User: My target is an SCP domain-containing protein from Ciona intestinalis: MRNRGQSLTFADQCLNAHNYYRCLHSSPRVVYDAALQRNAQRYANKLPTMDSIIPSQIGMDRDFGVGENIAWRISPFEMFTVDRAIAGWYAEGLDYNFMTPQLSERTAHFTQMIWKETHSIGCGIKTHKDETYIVVQYRGAGN

The starting design is an 81-residue minibinder: SRSEEAARALLRYFARGDPGAEETVRRILRALESDDTREAVRLLFRLLREYKDDFQATLTMRNFRGGDHPQYLYFEVTERR

This is the structural model for those sequences.
Amino acid sequence: MRNRGQSLTFADQCLNAHNYYRCLHSSPRVVYDAALQRNAQRYANKLPTMDSIIPSQIGMDRDFGVGENIAWRISPFEMFTVDRAIAGWYAEGLDYNFMTPQLSERTAHFTQMIWKETHSIGCGIKTHKDETYIVVQYRGAGN
Amino acid sequence: SRSEEAARALLRYFARGDPGAEETVRRILRALESDDTREAVRLLFRLLREYKDDFQATLTMRNFRGGDHPQYLYFEVTERR
């Protein structure tokens, strides 16, 4: 039986989690962007048929200034949720030096999430067998 | 890097008798050391799918500014519970 304690859609969960963490860092709230959502979901749907995880061409080639976080998890024992992906990206903040900000593999997902100039987001999710793909696109790319 | 450390752990795991997987992990390490993120992701994704009964794994990737900028990879692998 699925946990039904939440009444929010996936989009609401994704947006609310981002705005929760952004509030902790005094970053302006973001709004949900229907075009980014469609692009993120289209790409998430495509990912299971691919032999790699590569940057979204539709979102990146057509709209300069769009950032993207992608998470993939493979596990036969547990489902991967957007809250877990976002919490994982946010946890990178433990390594971030706000006094000398630098883009690095340790903090790149975190800095995109809290980037003050980011104004809107769109999120997609696809589960196939034991694999879950989560794609978040950001208008106002970080760094 | 953490990704290089995780790849070295995979290398130790496969060194005991799976030379094909071991070779793939060595290629992953070389790609990471040369900052070839696309090749590292391609090889890692394929390896972890092939060995999904041995591992749980999370792989995350960050892009920005239209795809012309460096891609950032982090991954974490846990042996099956």
């Amino acid at each position: 039986m699925r946990n039904r304690g939440q009444s929010l859609t996936f989009a609401d969960q994704c947006l609310n989690a981002h705005n929760y963490y952004r509030c902790l860092h005094s970053s302006p709230r973001v709004v949900y962007d229907a075009a980014l959502q469609r692009n993120a979901q289209r790409y998430a749907n495509k990912l299971p048929t691919m032999d790699s995880i590569i940057p979204s061409q539709i979102g990146m080639d057509r709209d300069f200034g769009v950032g993207e976080n992608i998470a993939w998890r493979i596990s036969p024992f547990e489902m991967f949720t957007v809250d877990r992906a976002i919490a994982g990206w946010y946890a990178e903040g433990l390594d971030y030096n706000f006094m000398t900000p630098q883009l690095s593999e340790r903090t790149a997902h975190f800095t995109q999430m809290i980037w003050k100039e980011t104004h809107s987001i769109g999120c997609g999710i696809k589960t196939h067998k034991d694999e879950t793909y989560i794609v978040v696109q950001y208008r106002g790319a970080g760094n | 890097s953490r990704s290089e450390e995780a790849a070295r752990a995979l290398l130790r795991y496969f060194a005991r008798g799976d030379p094909g997987a071991e070779e793939t992990v060595r290629r992953i390490l070389r790609a990471l050391e040369s900052d070839d993120t696309r090749e590292a992701v391609r090889l890692l994704f394929r390896l972890l799918r092939e060995y999904k009964d041995d591992f749980q794994a999370t792989l995350t990737m960050r892009n920005f500014r239209g795809g012309d900028h460096p891609q950032y990879l982090y991954f974490e692998v846990t042996e099956r519970r």

How does it sit?

Reply: The binder's first strand, residues 56 to 63, pairs backbone to backbone with the target's E68, I70, W72 and I74. Its third helix covers the target's I53 and W72, and its second strand reaches the target's loop around E105. These structures and all binding outcomes are computed, not measured, and may be mistaken.

User: With that as the baseline, what about the swaps S1H, V41Y, M61N and R80W?

Reply: The binder's S1 grazes target E105, V41 and M61 rest on target I53, and R80 meets target F77. The mutant underperforms in silico. The pose shifts, N61 pairs with target E68 instead of I70, and W80 finds no steady partner. Losing the nonpolar cover on target I53 may contribute.

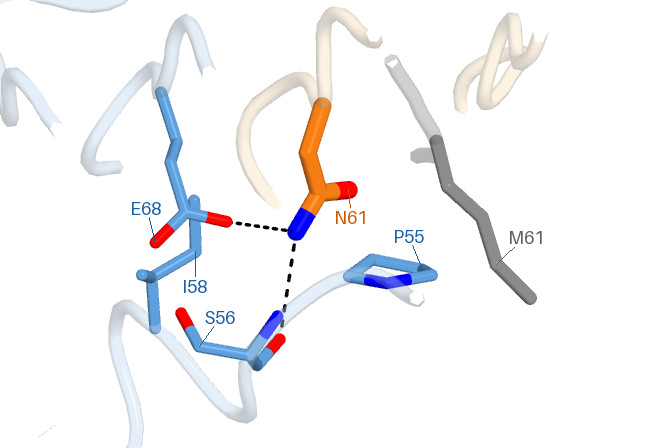
M61N near target P55 and E68, with the old binder laid onto the new pose, old side chain gray, new orange and target residues blue. Each close-up shows one of several predicted models, with close polar atoms joined by dashes; only those that persist from model to model count as bonds in the text.

User: And M61L alone?

Reply: The binder's M61 lies against target I53 and P55, with backbone bonds to I70 and H109. This mutant outperforms the baseline in silico and replaces it. Leucine keeps the I53 contact and those bonds, probably filling the nonpolar spot with less flexibility than methionine.

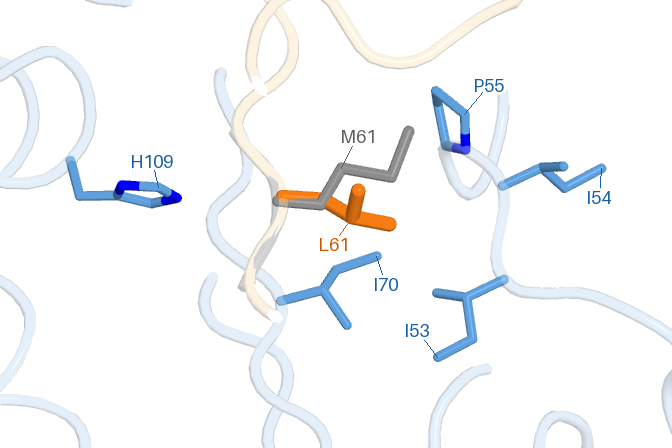
M61L among target I53, P55, I70 and H109.

User: What about F45Y, R49E, F64W and R65Y?

Reply: On the binder's third helix, F45 covers target I53 and W72, and R49 forms a salt bridge with target E131. Loop residues F64 and R65 touch target N143 and R62, respectively. In silico, the mutant underperforms badly. E49 now faces target E131, and repulsion between the acids is a plausible cause, though no swap is isolated.

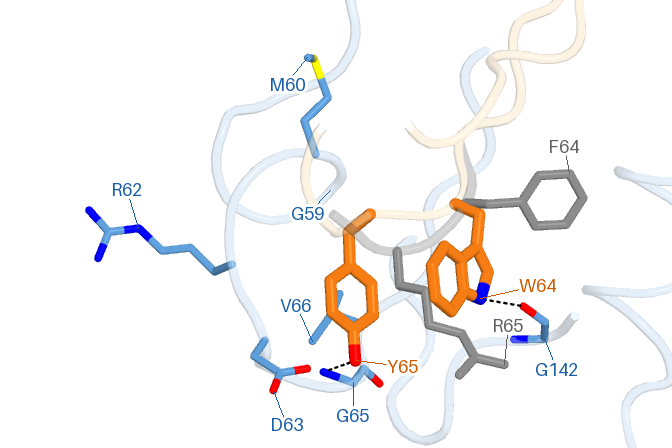
R65Y and F64W near target M60, V66 and G142.

User: How do F45H, R62L, F64P and Y72F fare?

Reply: Besides the contacts of F45 and F64, the binder's R62 hydrogen-bonds to target A108, Q112 and G142, and Y72 rests on target E105 and A108. The mutant ties in silico, so the baseline stays. H45 bonds to target Y133, while L62 keeps arginine's packing without its hydrogen bonds. Gains and losses may cancel.

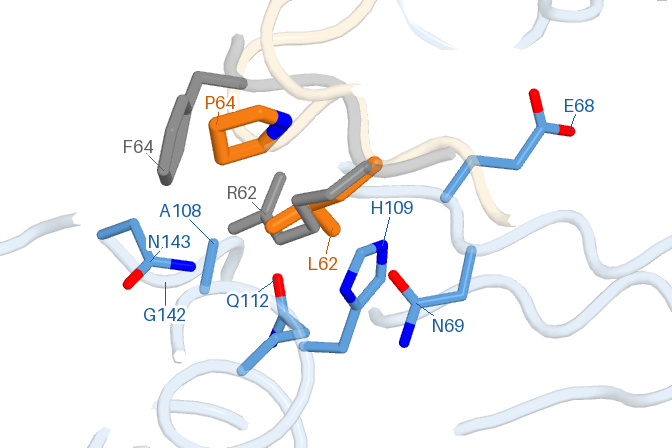
R62L and F64P near target A108, H109, Q112 and N143.

User: Suppose F45H and Y72F come with S3N.

Reply: The binder's S3, in the first helix, has no steady contact, while F45 and Y72 sit as before. This combination outperforms in silico and becomes the baseline. H45 still packs on target I53 and W72 and adds hydrogen bonds to Y133 and the D51 backbone, so a polar ring seems to suit this partly polar site. F72 spreads along target L103 to A108, and N3 brushes target E105. No swap can take sole credit.

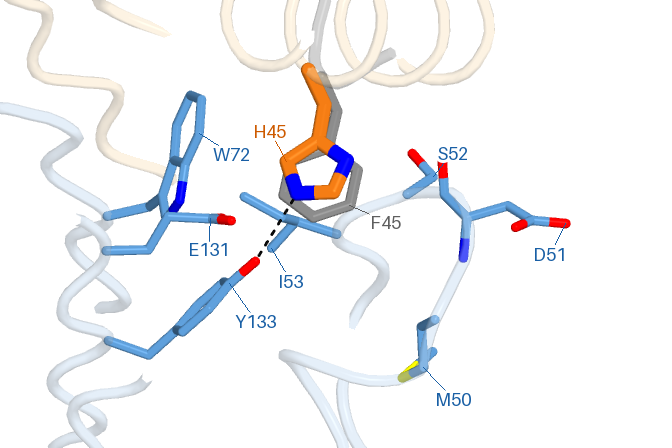
F45H among target D51, I53, W72 and Y133.

User: What does N63S do?

Reply: The binder's N63 ends the first strand, touching target P55 and bonding to E68 through both backbone and side chain. The result is level in silico, leaving the baseline unchanged. Serine keeps the backbone pairing, suggesting the side-chain bond is dispensable.

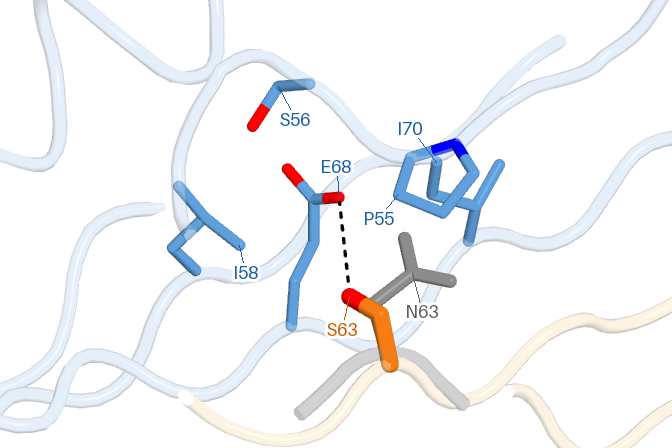
N63S beside target P55 and E68.

User: And R42N, K52W, L61F and G66F?

Reply: The binder's R42 touches target S52, K52 touches target I74, L61 touches target I53, and G66 bonds to the target's G59 backbone. The mutant underperforms by a wide margin in silico. No reliable pose emerges, so contacts cannot explain it, although the added rings might crowd the interface.

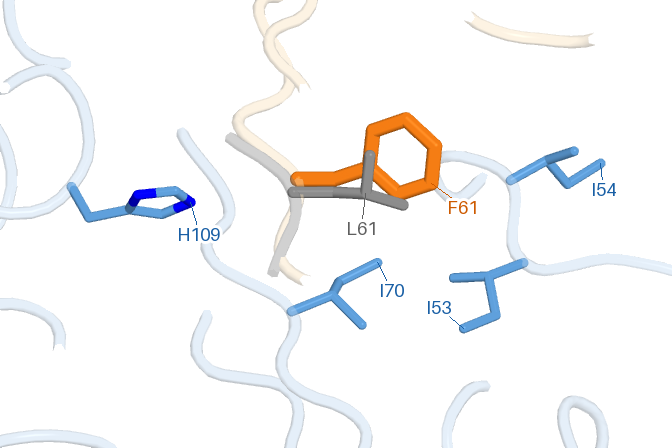
L61F with target I53, I70 and H109.

User: What about R62Y?

Reply: The binder's R62 lies along target A108, H109 and Q112, bonding to Q112 and nearby backbone. In silico it is a draw, and the baseline stands. Tyrosine covers the same residues and bonds to target Q112 and N143, so the positive charge appears unnecessary.

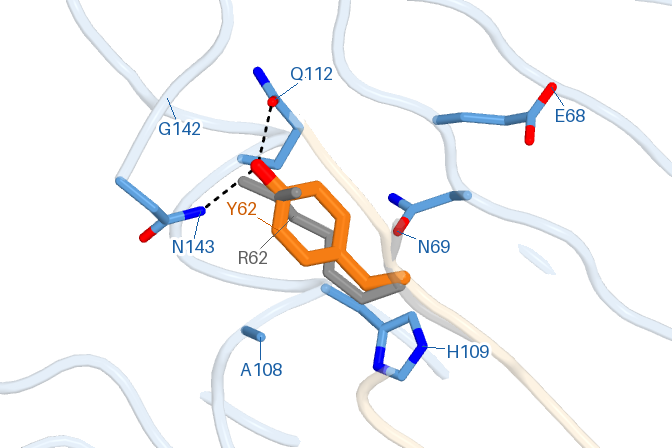
R62Y near target H109, Q112 and N143.

User: How about R49K, L59F, L61Q and F72Y?

Reply: The binder's R49 bridges to target E131, L59 pairs with target W72, L61 pairs with target I70, and F72 rests on the target's E105 loop. This mutant heavily underperforms in silico. K49 keeps the salt bridge, but the strand slips: F59 pairs with target I70 and Q61 with target E68. As with the mutant containing M61N, a polar residue at 61 accompanies the slip, hinting that a nonpolar one helps hold the alignment.

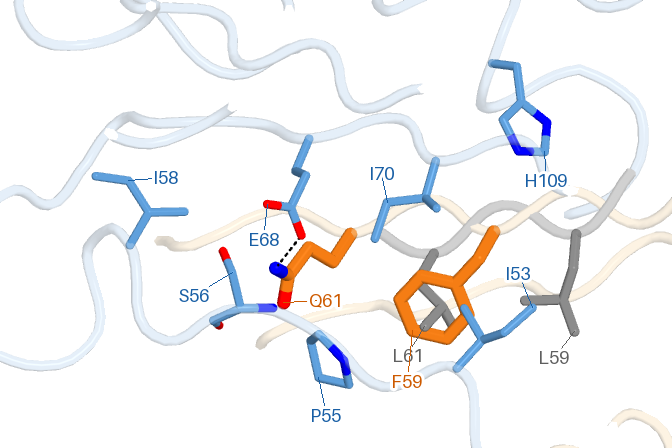
L61Q and L59F near target P55, E68 and I70, with the old binder laid onto the new pose.

User: And R62V?

Reply: This replaces the binder arginine that bonds to target A108, Q112 and G142. The mutant matches the baseline in silico and is not kept. Valine loses those bonds but packs on target N69, A108 and H109, which is apparently enough.

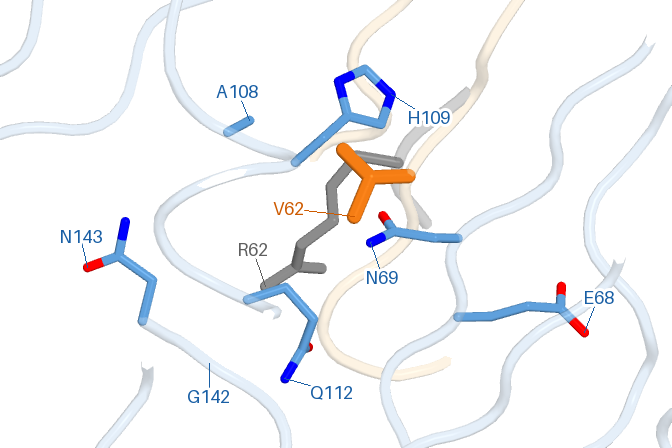
R62V near target N69, A108 and H109.

User: What happens with T60E, G66P and F72Y?

Reply: The binder's T60 nestles against target A71, W89 and H109, G66 bonds to target G59, and F72 lies on the target's E105 loop. Together the swaps underperform in silico. E60 brings negative charge near target E92, and proline lacks the backbone NH that glycine offers. Either could hurt, whereas Y72 keeps the same neighbours.

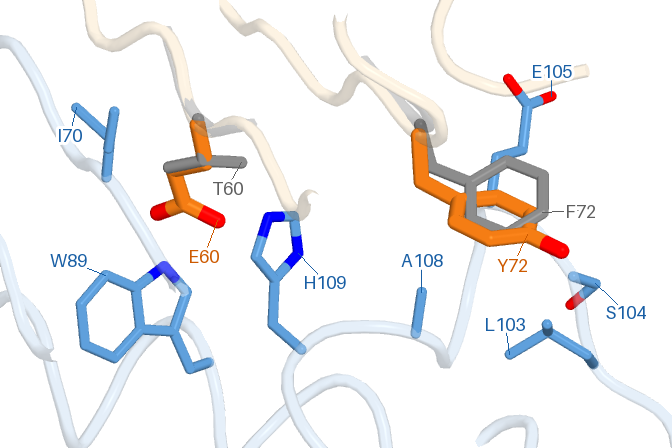
T60E and F72Y near target W89, E105 and H109.

User: What about T60S, R62A and F64Y?

Reply: The binder's T60 and R62 both touch target H109, and F64 meets target L103 and N143. Little changes in silico, so the baseline remains. S60 hydrogen-bonds to target W89, while Y64 reaches target A108 and Q112, perhaps making up for the packing that A62 gives up.

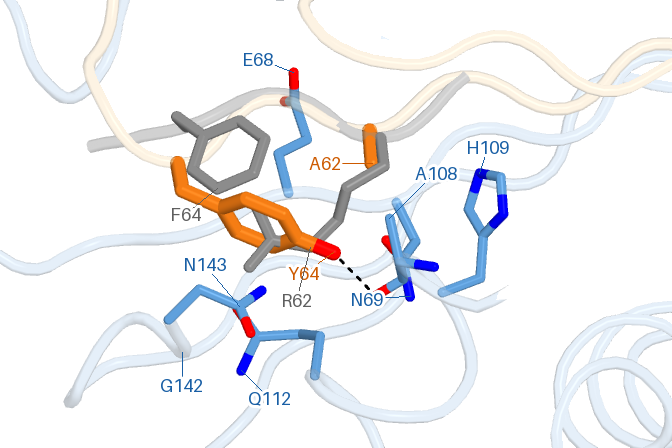
F64Y and R62A near target A108, Q112 and N143.

User: And R65G?

Reply: The binder's loop residue R65 touches target G59 and G65 and bonds to the backbone of target R62. The two designs are even in silico, and the baseline holds. Glycine only skims target V66 and G67, so the arginine probably contributes little.

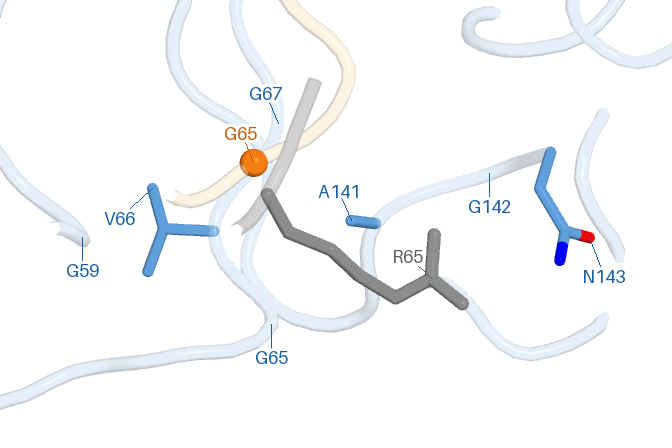
R65G near target V66 and G67.

User: How do R42E, R49G, R62L and N63Q do?

Reply: The binder's R42 touches target S52, R49 meets target W72 and E131, R62 lies on target H109, and N63 bonds to target E68. The mutant underperforms in silico. E42, L62 and Q63 stay near those partners, but G49 loses the salt bridge. That is a likely cost, since positions 62 and 63 tolerate other swaps.

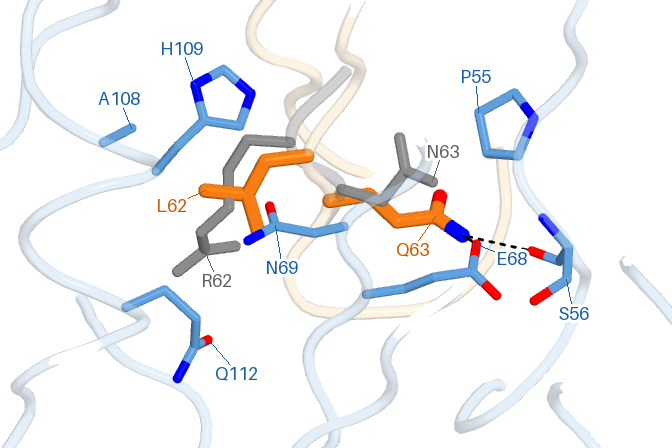
R62L and N63Q near target P55, E68 and H109.

User: What of L48R, L59I, N63D and F72L?

Reply: The binder's L48 and L59 both pack on target W72, N63 bonds to target E68, and F72 covers the target's E105 loop. In silico this mutant underperforms severely, with no trustworthy pose to interpret. Arginine in a nonpolar cluster, or aspartate beside a glutamate, could be responsible.

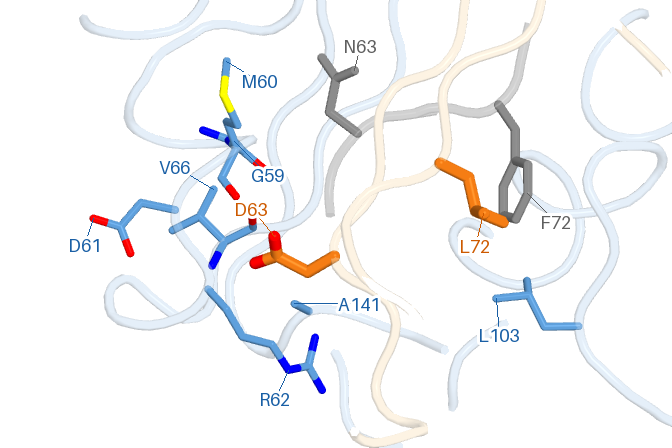
F72L and N63D with target M60, V66 and L103.

User: And K52R, Q56E, T60S and Y74S?

Reply: The binder's loop residue K52 touches target I74, Q56 bonds to target R73 and S75, T60 meets target W89 and H109, and Y74 has no steady partner. The mutant outperforms in silico and is the new baseline. R52 forms salt bridges with target D130 and E131, and E56 with target R73. S60 bonds to target W89, while S74 grazes target E92 and H109. Matching the charges probably helps, though the swaps are not separated.

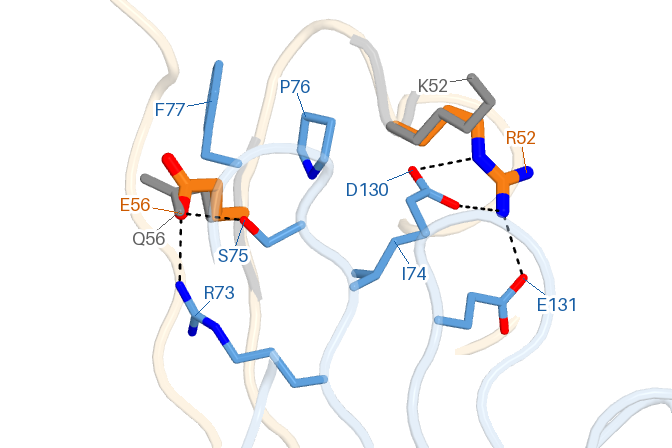
Q56E and K52R near target R73, D130 and E131.

User: What about V41A, L48F and L61Y?

Reply: The binder's V41 and L61 rest on target I53, and L48 on target W72. Against the baseline, this mutant underperforms in silico. A41 hardly reaches target I53, and although both new rings keep their partners, binder R49 comes off target W72. The snug fit may depend on side-chain size.

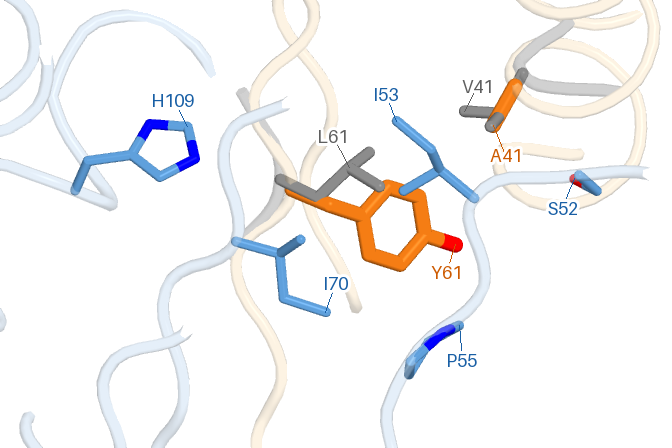
L61Y and V41A near target S52, I53 and P55.

User: And L73Q?

Reply: The binder's L73, on the second strand, only brushes target E105. The swap underperforms in silico. Q73 gains a hydrogen bond to target E92, but binder R49 and R65 lose bonds to the target's backbone. Leucine may support the binder's own fold, though the contacts leave the cause unsettled.

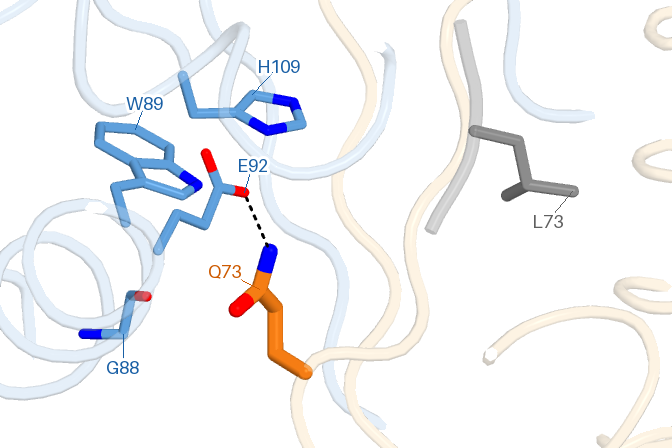
L73Q near target W89 and E92, with the old binder laid onto the new pose.

User: Which design is best overall, and what does this target want?

Reply: The best carries S3N, F45H, K52R, Q56E, T60S, M61L, Y72F and Y74S. It far outperforms the start in silico, with a confidently predicted interface: SRNEEAARALLRYFARGDPGAEETVRRILRALESDDTREAVRLLHRLLREYRDDFEATLSLRNFRGGDHPQFLSFEVTERR

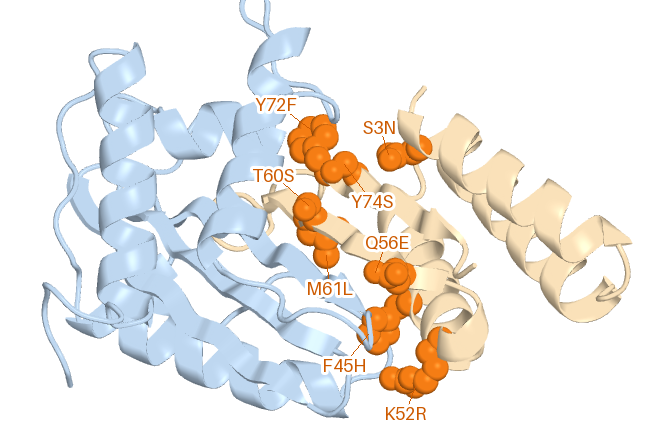
The final complex, with the target pale blue, the binder pale orange and side chains that differ from the start as orange spheres.

The predictions favor a binder strand aligned along target E68 to I74, with leucine at binder position 61, the one improvement traced to a single swap. They favor aliphatic residues at binder 41, 48 and 59 over target I53 and W72, histidine at 45 toward target Y133, a small hydroxyl at 60 by target W89, and a ring at 72 on the target's E105 loop. Charges should complement the target: arginines at binder 49 and 52 for its D130 and E131, and glutamate at 56 for its R73.

Binder positions 62 to 65 look tolerant of several replacements. The predictions discourage glutamine at 73 and, on evidence from combined swaps only, acids at 49 or 60, glycine at 49, and polar or aromatic residues at 61.